# Recognizing a helical surface of a DUF1904 protein with a nanobody

A glutamate projects from a helix of the target, a DUF1904 domain-containing protein from Entomoplasmatales, and the starting nanobody gathers its CDR2 loop around it.

Target sequence: MPIIKFSGVTQQRVEEYAKKIDEIAELIVAKSENIMFIYEGSKIYPIKDGQSSIYISVEWMSRVDKEQLLTNHLVNFFKNDSDKVGVFFTDMNNKWYMNGNKIG

Starting nanobody: QVQLVESGGGLVQAGGSLRLSCAASGFTFTKGVFYWYRQAPGKEREWVAAITTLFGVKEYADSVKGRFTISRDNAKNTVYLQMNSLKPEDTAVYYCYVETEGKYWGQGTQVTVSA

Co-folded model of the target and the binder:
């Protein structure tokens, strides 16, 4: 179950990105209903020349061969919002529980 | 059972063009991601390009952007890699790879770019 958390962007831009959920699911070989998009409402410093970085954290059951594909998709969307779009991946490593049940 | 057969490799001079084909057999109309990878002698296999089957999302490695174009013909179950402005560093065995409900590799086709 991929969890994609967005910092340093507006809620509107996250909502616009999330509308692409079906093509993102195909790209990373996931079910659309299993993807979470989280808007974090954070400020990121430093701000230089009127720009801050964008930070995107992806927590998932590791898909090393999909990291670059998802990174490119995210960067292509957010590059007009910042010159610095960072994407960081964390493996859930079978520690994901939903409603008390281990699901991965 | 999906099988992938690459074709179109060969010897070409720098600045030339080649078009690779990856014909899939046993592929049914399911969602998936097709890839081109390449491997030069003594180097690790590297990703070159990808295309999704349903939504047609195309992505490229930085080293080939603007020179290579990935495309598909779903009626023929075939994925293409148009390689233009070839450089000696593009010399490699090129592999087609698909992930759908399973993961399948082709046998590879040799591309050699002479100076």
């Amino acid at each position: 179950m991929p969890i994609i958390k967005f910092s340093g962007v507006t809620q509107q831009r996250v909502e616009e990105y999330a509308k692409k959920i079906d093509e993102i699911a195909e790209l990373i070989v996931a079910k659309s209903e299993n993807i979470m998009f989280i808007y974090e409402g954070s400020k990121i410093y430093p701000i230089k020349d009127g720009q801050s970085s964008i930070y995107i954290s992806v927590e998932w059951m590791s898909r090393v061969d999909k990291e670059q594909l998802l990174t490119n998709h995210l960067v292509n969307f957010f590059k007009n919002d910042s010159d610095k779009v960072g994407v960081f991946f964390t493996d859930m490593n079978n520690k994901w529980y939903m409603n008390g049940n281990k699901i991965g | 059972q999906v099988q992938l057969v690459e074709s179109g490799g060969g010897l070409v001079q720098a600045g030339g063009s080649l078009r690779l084909s990856c014909a899939a057999s046993g592929f049914t109309f399911t969602k998936g991601v097709f890839y081109w990878y390449r491997q030069a002698p003594g180097k690790e296999r590297e990703w070159v390009a990808a295309i999704t089957t349903l939504f047609g999302v195309k992505e490229y490695a930085d080293s080939v952007k603007g020179r290579f174009t990935i495309s598909r013909d779903n009626a023929k179950n075939t994925v293409y890699l148009q390689m233009n402005s070839l450089k000696p560093e593009d010399t490699a065995v090129y592999y087609c790879y698909v992930e759908t409900e399973g993961k399948y590799w082709g046998q590879g086709t040799q591309v050699t770019v002479s100076a």

Numbering is sequential along each chain and follows no antibody scheme. The glutamate, target E26, forms hydrogen bonds with binder residues 52 to 55. On another helix, target L69 lies against binder Y35, W47, A50 and E59, while target K66 pairs with binder E99. All structures and binding effects here are calculated and would need testing in the laboratory. Each design is compared with its parent, the best sequence up to that point.

## 1. E59H/Y97S/E99R

Binder E59 rests on target L69, Y97 grazes target D65, and E99 touches target V29 and forms a salt bridge to K66, close to D65. Replacing all three is predicted to be very harmful, and no reliable binding mode emerges. Reversing the charge opposite K66 may contribute, but the mutations cannot be separated.

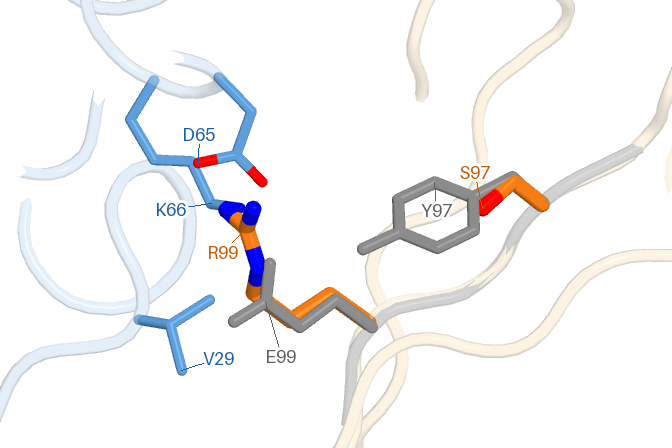
E99R and Y97S laid onto the parent's pose near target V29, D65 and K66, with old side chains gray, new ones orange and target residues blue. Throughout, dashed lines are the polar contacts of just the one model drawn; some don't hold up in repeat predictions, and the text doesn't count them.

## 2. V33T/E59R

Binder V33, which lies against target L27, becomes polar, and E59, beside target L69, reverses its charge. Predicted binding is far weaker than the parent's. The nanobody cannot be placed with confidence, so it is only an inference that a hydroxyl or a bulky cation suits these leucines poorly.

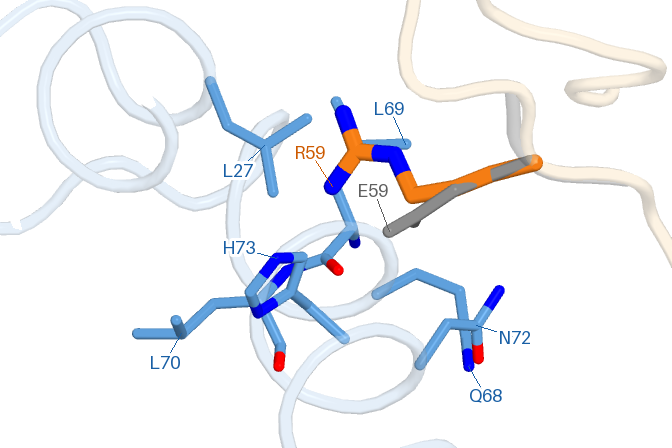
E59R laid onto the parent's pose, with target L27, Q68, L69, N72 and H73.

## 3. T53K/E59R

The same substitution beside target L69 now accompanies a lysine in place of T53, whose side chain and backbone both hydrogen-bond to target E26. The design severely underperforms in silico and yields no dependable pose. Adding positive charge near an acidic helix is apparently not enough for recognition.

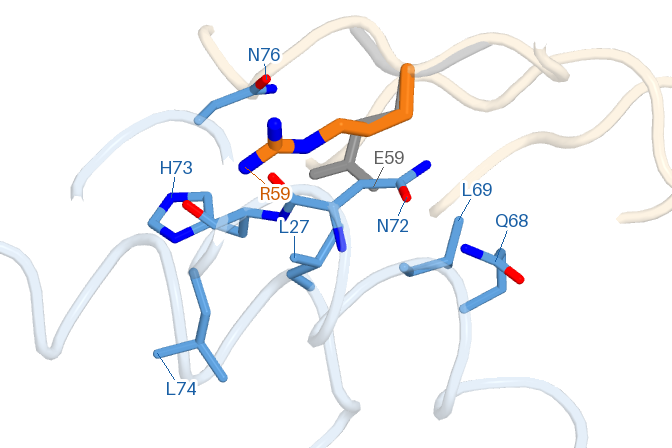
E59R in the parent's pose, among target L27, L69, N72, H73 and N76.

## 4. T52Q/F55Y/V57L

In the parent's CDR2, T52 hydrogen-bonds to target E26 and touches L27, F55 spans target D22, E23 and E26, and V57 meets target E23. Enlarging all three is computed to be highly unfavorable. With no trustworthy complex to inspect, one possibility is that glutamine is too long to reproduce the threonine's hydrogen bond.

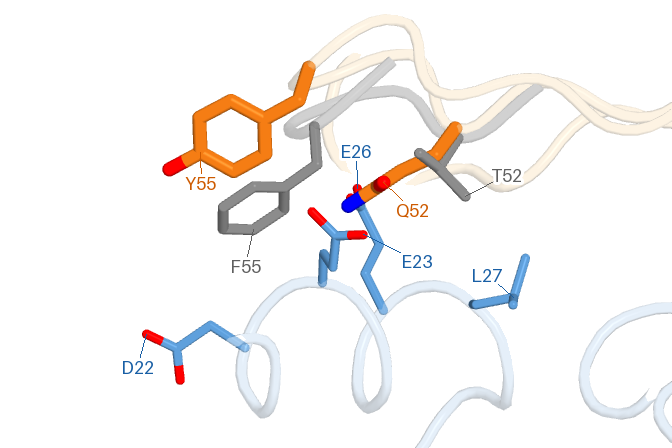
F55Y and T52Q laid onto the parent's pose beside target D22, E23, E26 and L27.

## 5. F55R/E59V

Arginine replaces F55 on the target's acidic patch of D22, E23 and E26, and valine replaces E59 next to target L69. Predicted affinity is essentially unchanged, and the parent stays. R55 keeps the old contacts and adds a salt bridge to D22, while V59 meets target L27 and H73. Binder W47 and Y60 reach target N72, but E99 leaves target V29, so gains and losses may cancel.

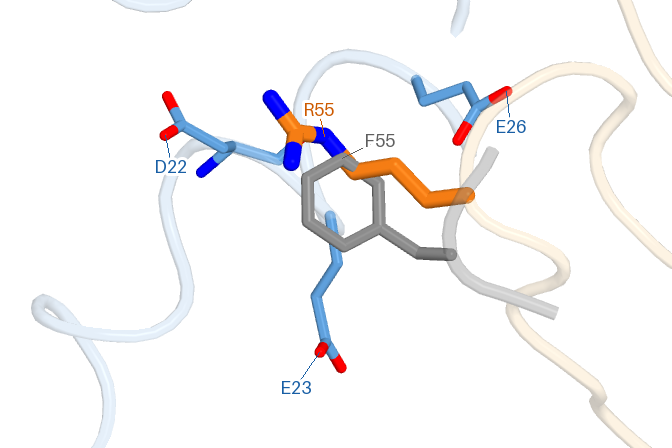
F55R with target D22, E23 and E26.

## 6. Y35N/T52W/Y97Q

Binder Y35 hydrogen-bonds to target K66 and covers L69, T52 sits against target E26 and L27, and Y97 brushes target D65. With these three mutated, predicted affinity is much lower and the binding geometry is unresolved. Tryptophan could crowd E26, and asparagine offers L69 little nonpolar surface.

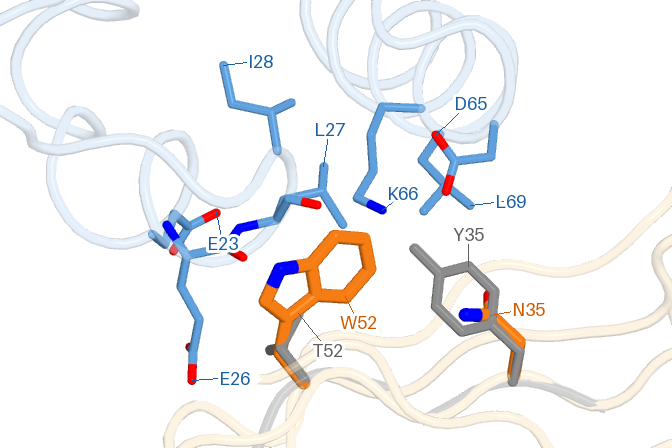
T52W and Y35N in the parent's pose, near target E26, L27, D65, K66 and L69.

## 7. Y35F/T52P/V57L

This design removes the hydroxyls with which Y35 and T52 engage target K66 and E26, respectively, and lengthens V57 beside target E23. It underperforms by a wide margin in silico, leaving no contacts that can be trusted. Proline might distort CDR2 as well as forfeit a hydrogen bond.

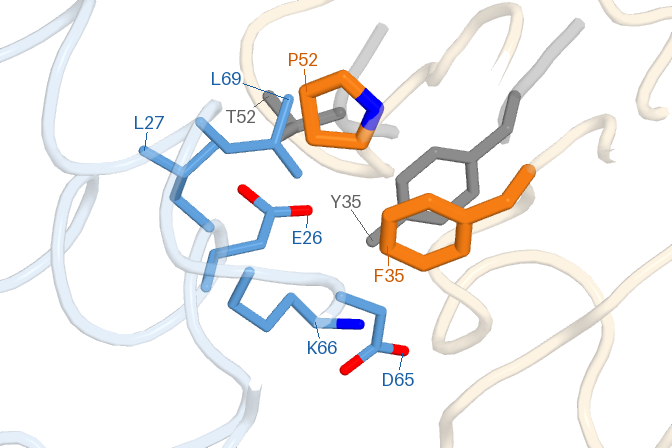
Y35F and T52P with target E26, L27, D65, K66 and L69.

## 8. T100L

Binder T100, in CDR3, only skims target V29. Leucine here is predicted to be harmless but brings no advantage, so it is not retained. L100 finds no stable partner, although binder E59 now touches target N72. Position 100 seems too peripheral for added hydrophobic bulk to help.

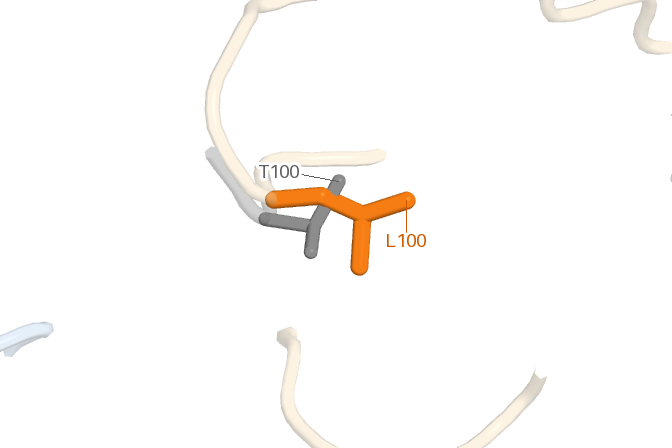
T100L, with no target residue near enough to be drawn.

## 9. K31R/F55K

Binder K31 leans on target E26 and hydrogen-bonds to the backbone of A30, while F55 covers the acidic patch. The pair of mutations is computed to be strongly unfavorable. No convincing pose is available to explain why. Design 5 tolerates arginine at 55, so positive charge there is not a sufficient explanation.

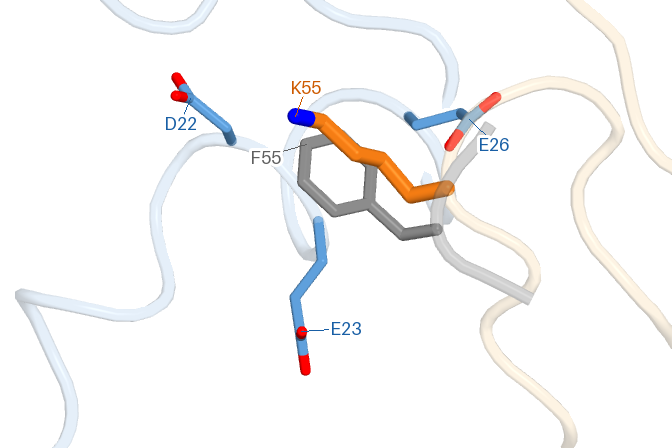
F55K beside target D22, E23 and E26.

## 10. V33P/L54F

Binder V33 contacts target L27, and L54 holds target E26 through both packing and a backbone hydrogen bond. Predicted binding is weaker after the change. P33 touches target V29 instead of L27, and F54 retains only the backbone bond. The lost packing probably outweighs a new contact between binder Y35 and target K66.

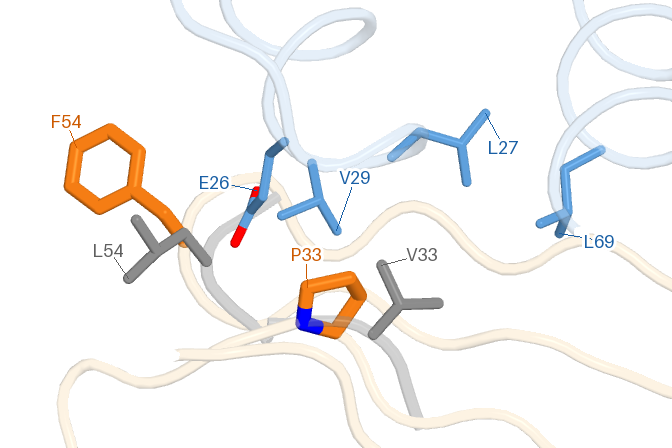
V33P and L54F with target E26, L27, V29 and L69.

## 11. G32S/T52P/L54D

All three binder positions border target E26: G32 lightly, T52 and L54 through hydrogen bonds and packing. The combination is predicted to be severely harmful, and its placement on the target is uncertain. Aspartate may repel E26, while proline again removes the hydroxyl at 52.

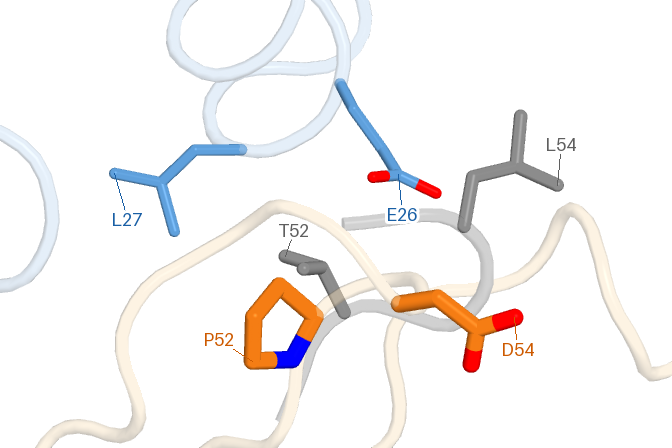
T52P and L54D laid onto the parent's pose by target E26 and L27.

## 12. F55L/E99R

Leucine replaces the F55 ring on the acidic patch, and arginine replaces E99, the partner of target K66. Predicted affinity is lower. R99 forms a salt bridge to target D65 but sits near the like charge of K66, and L55 no longer reaches target E23. Binder Y35 also trades its hydrogen bond from K66 to D65, while V33 loses target L27 and T53 its backbone bond to target E26. Pairing with D65 seems not to repay these losses.

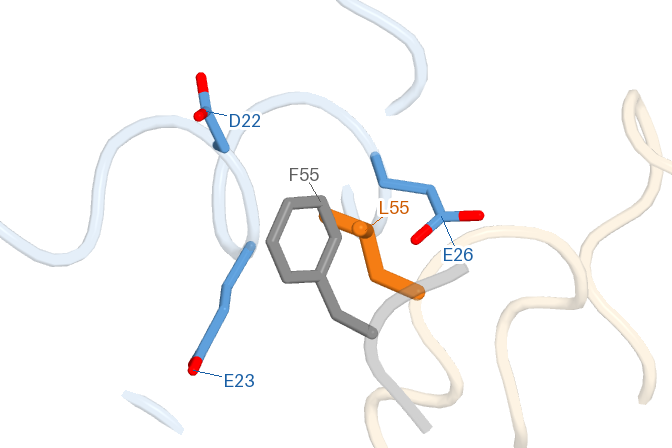
F55L against target D22, E23 and E26.

## 13. G32F/V33M/V57K

Three small binder residues grow: G32 at the edge of target E26, V33 on target L27, and V57 on target E23. Predicted binding is much weaker, with no well-defined complex. Crowding is a plausible cause, though no single mutation can be blamed.

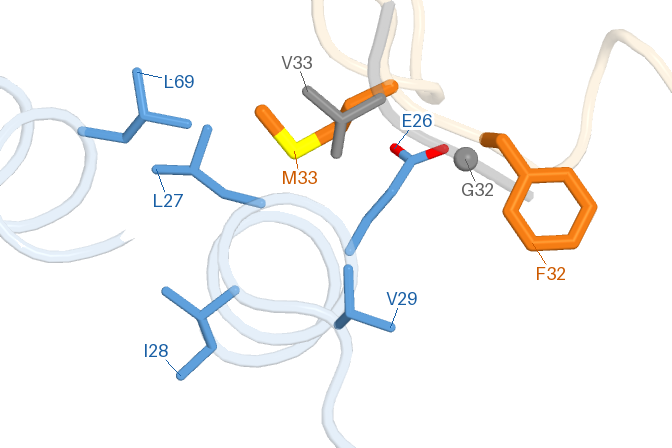
V33M and G32F in the parent's pose, near target E26, L27, V29 and L69.

## 14. E99D

Binder E99, which touches target V29 and pairs with K66 close to D65, is shortened by one methylene. The mutation is predicted to be helpful, and this design becomes the parent. D99 gives up V29 but keeps the salt bridge, still near D65. Binder Y35 gains a hydrogen bond to the D65 backbone, Y97 also bonds to D65, and E59 meets target N72. The shorter acid may let its neighbors settle more closely against this helix.

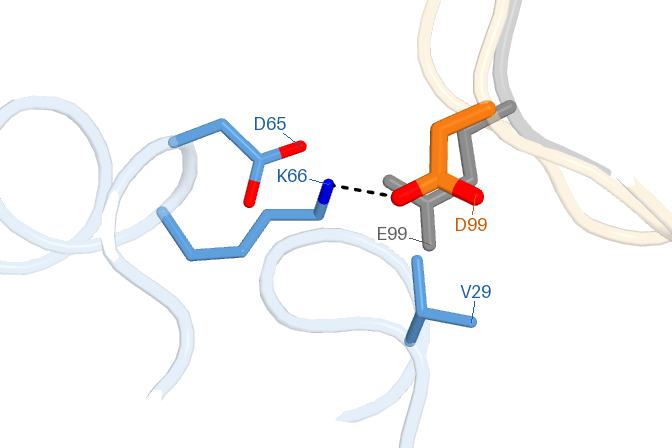
E99D with target V29, D65 and K66.

## 15. Y35M/F55H

Binder Y35 now hydrogen-bonds to target D65 and K66 and rests on L69, while F55 still spans the acidic patch. The double mutant outperforms its parent in silico, and both mutations are carried forward.

M35 lies along K66 and L69, and H55 adds a hydrogen bond to target E26, as does the backbone of binder G32. Binder V33 shifts from target L27 to K66, T52 loses its hydrogen bond to E26, and E59 leaves L69. Flexible methionine may fit the aliphatic parts of K66 and L69, or histidine's polarity may supply the gain.

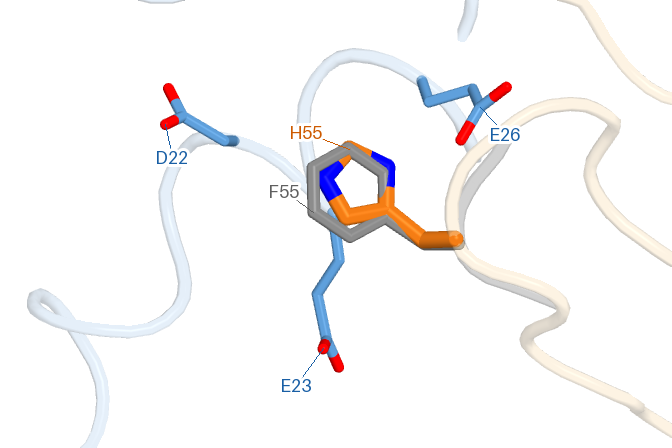
F55H with target D22, E23 and E26.

## 16. T53I/H55Y/T100S

In this parent, T53 holds target E26 only through its backbone, H55 covers the acidic patch and hydrogen-bonds to E26, and T100 has no steady partner. The three mutations together are computed to be favorable and define the new parent.

I53 and Y55 preserve the backbone bonds to E26, Y55 covers the same patch, and S100 grazes target V29. The histidine's side-chain bond disappears, but binder T52 regains its own to E26. Binder K31, V33 and L54 lose some contact. Isoleucine, β-branched like threonine, may maintain the loop's shape, but the contacts do not reveal which mutation helps.

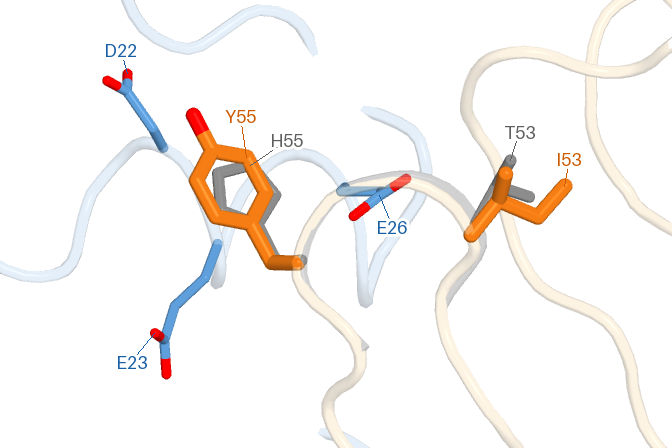
H55Y and T53I beside target D22, E23 and E26.

## 17. V33A

By now binder V33 makes only glancing contact with target E26, L27, V29, K66 and L69. Trimming it to alanine lowers predicted affinity, and the parent is kept. A33 has no lasting contact, and binder D99 loses V29, although E59 gains a hydrogen bond to target N76. Valine probably fills a space between the two helices that alanine leaves empty.

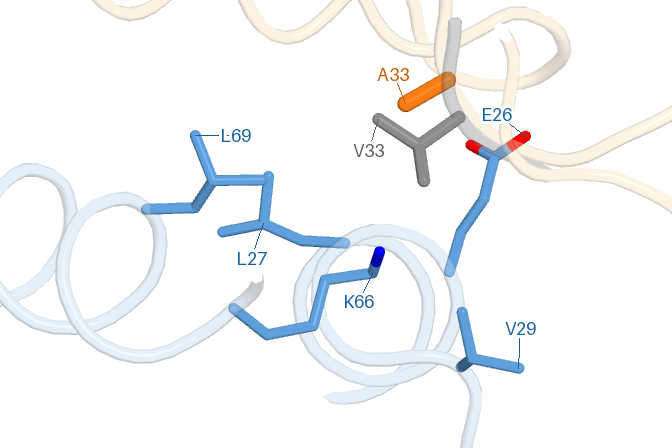
V33A among target E26, L27, V29, K66 and L69.

## What the target asks of a binder

The best sequence is design 16, which carries Y35M/T53I/F55Y/E99D/T100S relative to the start. Its predicted binding is far stronger than the starting nanobody's, and its interface is modelled with confidence.

Final nanobody: QVQLVESGGGLVQAGGSLRLSCAASGFTFTKGVFMWYRQAPGKEREWVAAITILYGVKEYADSVKGRFTISRDNAKNTVYLQMNSLKPEDTAVYYCYVDSEGKYWGQGTQVTVSA

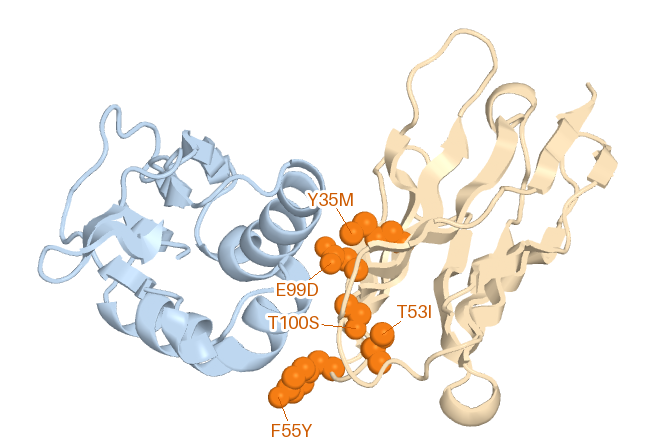
The whole final complex, with the target pale blue, the binder pale orange and side chains that differ from the start as orange spheres.

The predictions favor a binder that surrounds target E26 with backbone hydrogen bonds, from G32 and residues 53 to 55, together with the hydroxyl of T52. Every design that replaces T52 fares far worse, though always with other mutations present. A ring at binder position 55 suits target D22, E23 and E26, and arginine is tolerated there in one combination.

On the other helix, the predictions favor nonpolar cover for target L69 from binder M35, W47 and A50, a hydrogen bond from Y97 to target D65, and a short acid at 99 to pair with target K66. Between the helices, valine is preferred at binder position 33. Only the preferences for D99 and V33 are isolated by single mutations, and position 100 appears permissive.

The changes to avoid are shrinking V33 and, on the less certain evidence of combined mutations, replacing T52, enlarging G32 or V57, altering L54, and placing arginine at 59 or 99. Although the site is acidic, the predictions favor close fit and preserved backbone hydrogen bonds over added positive charge.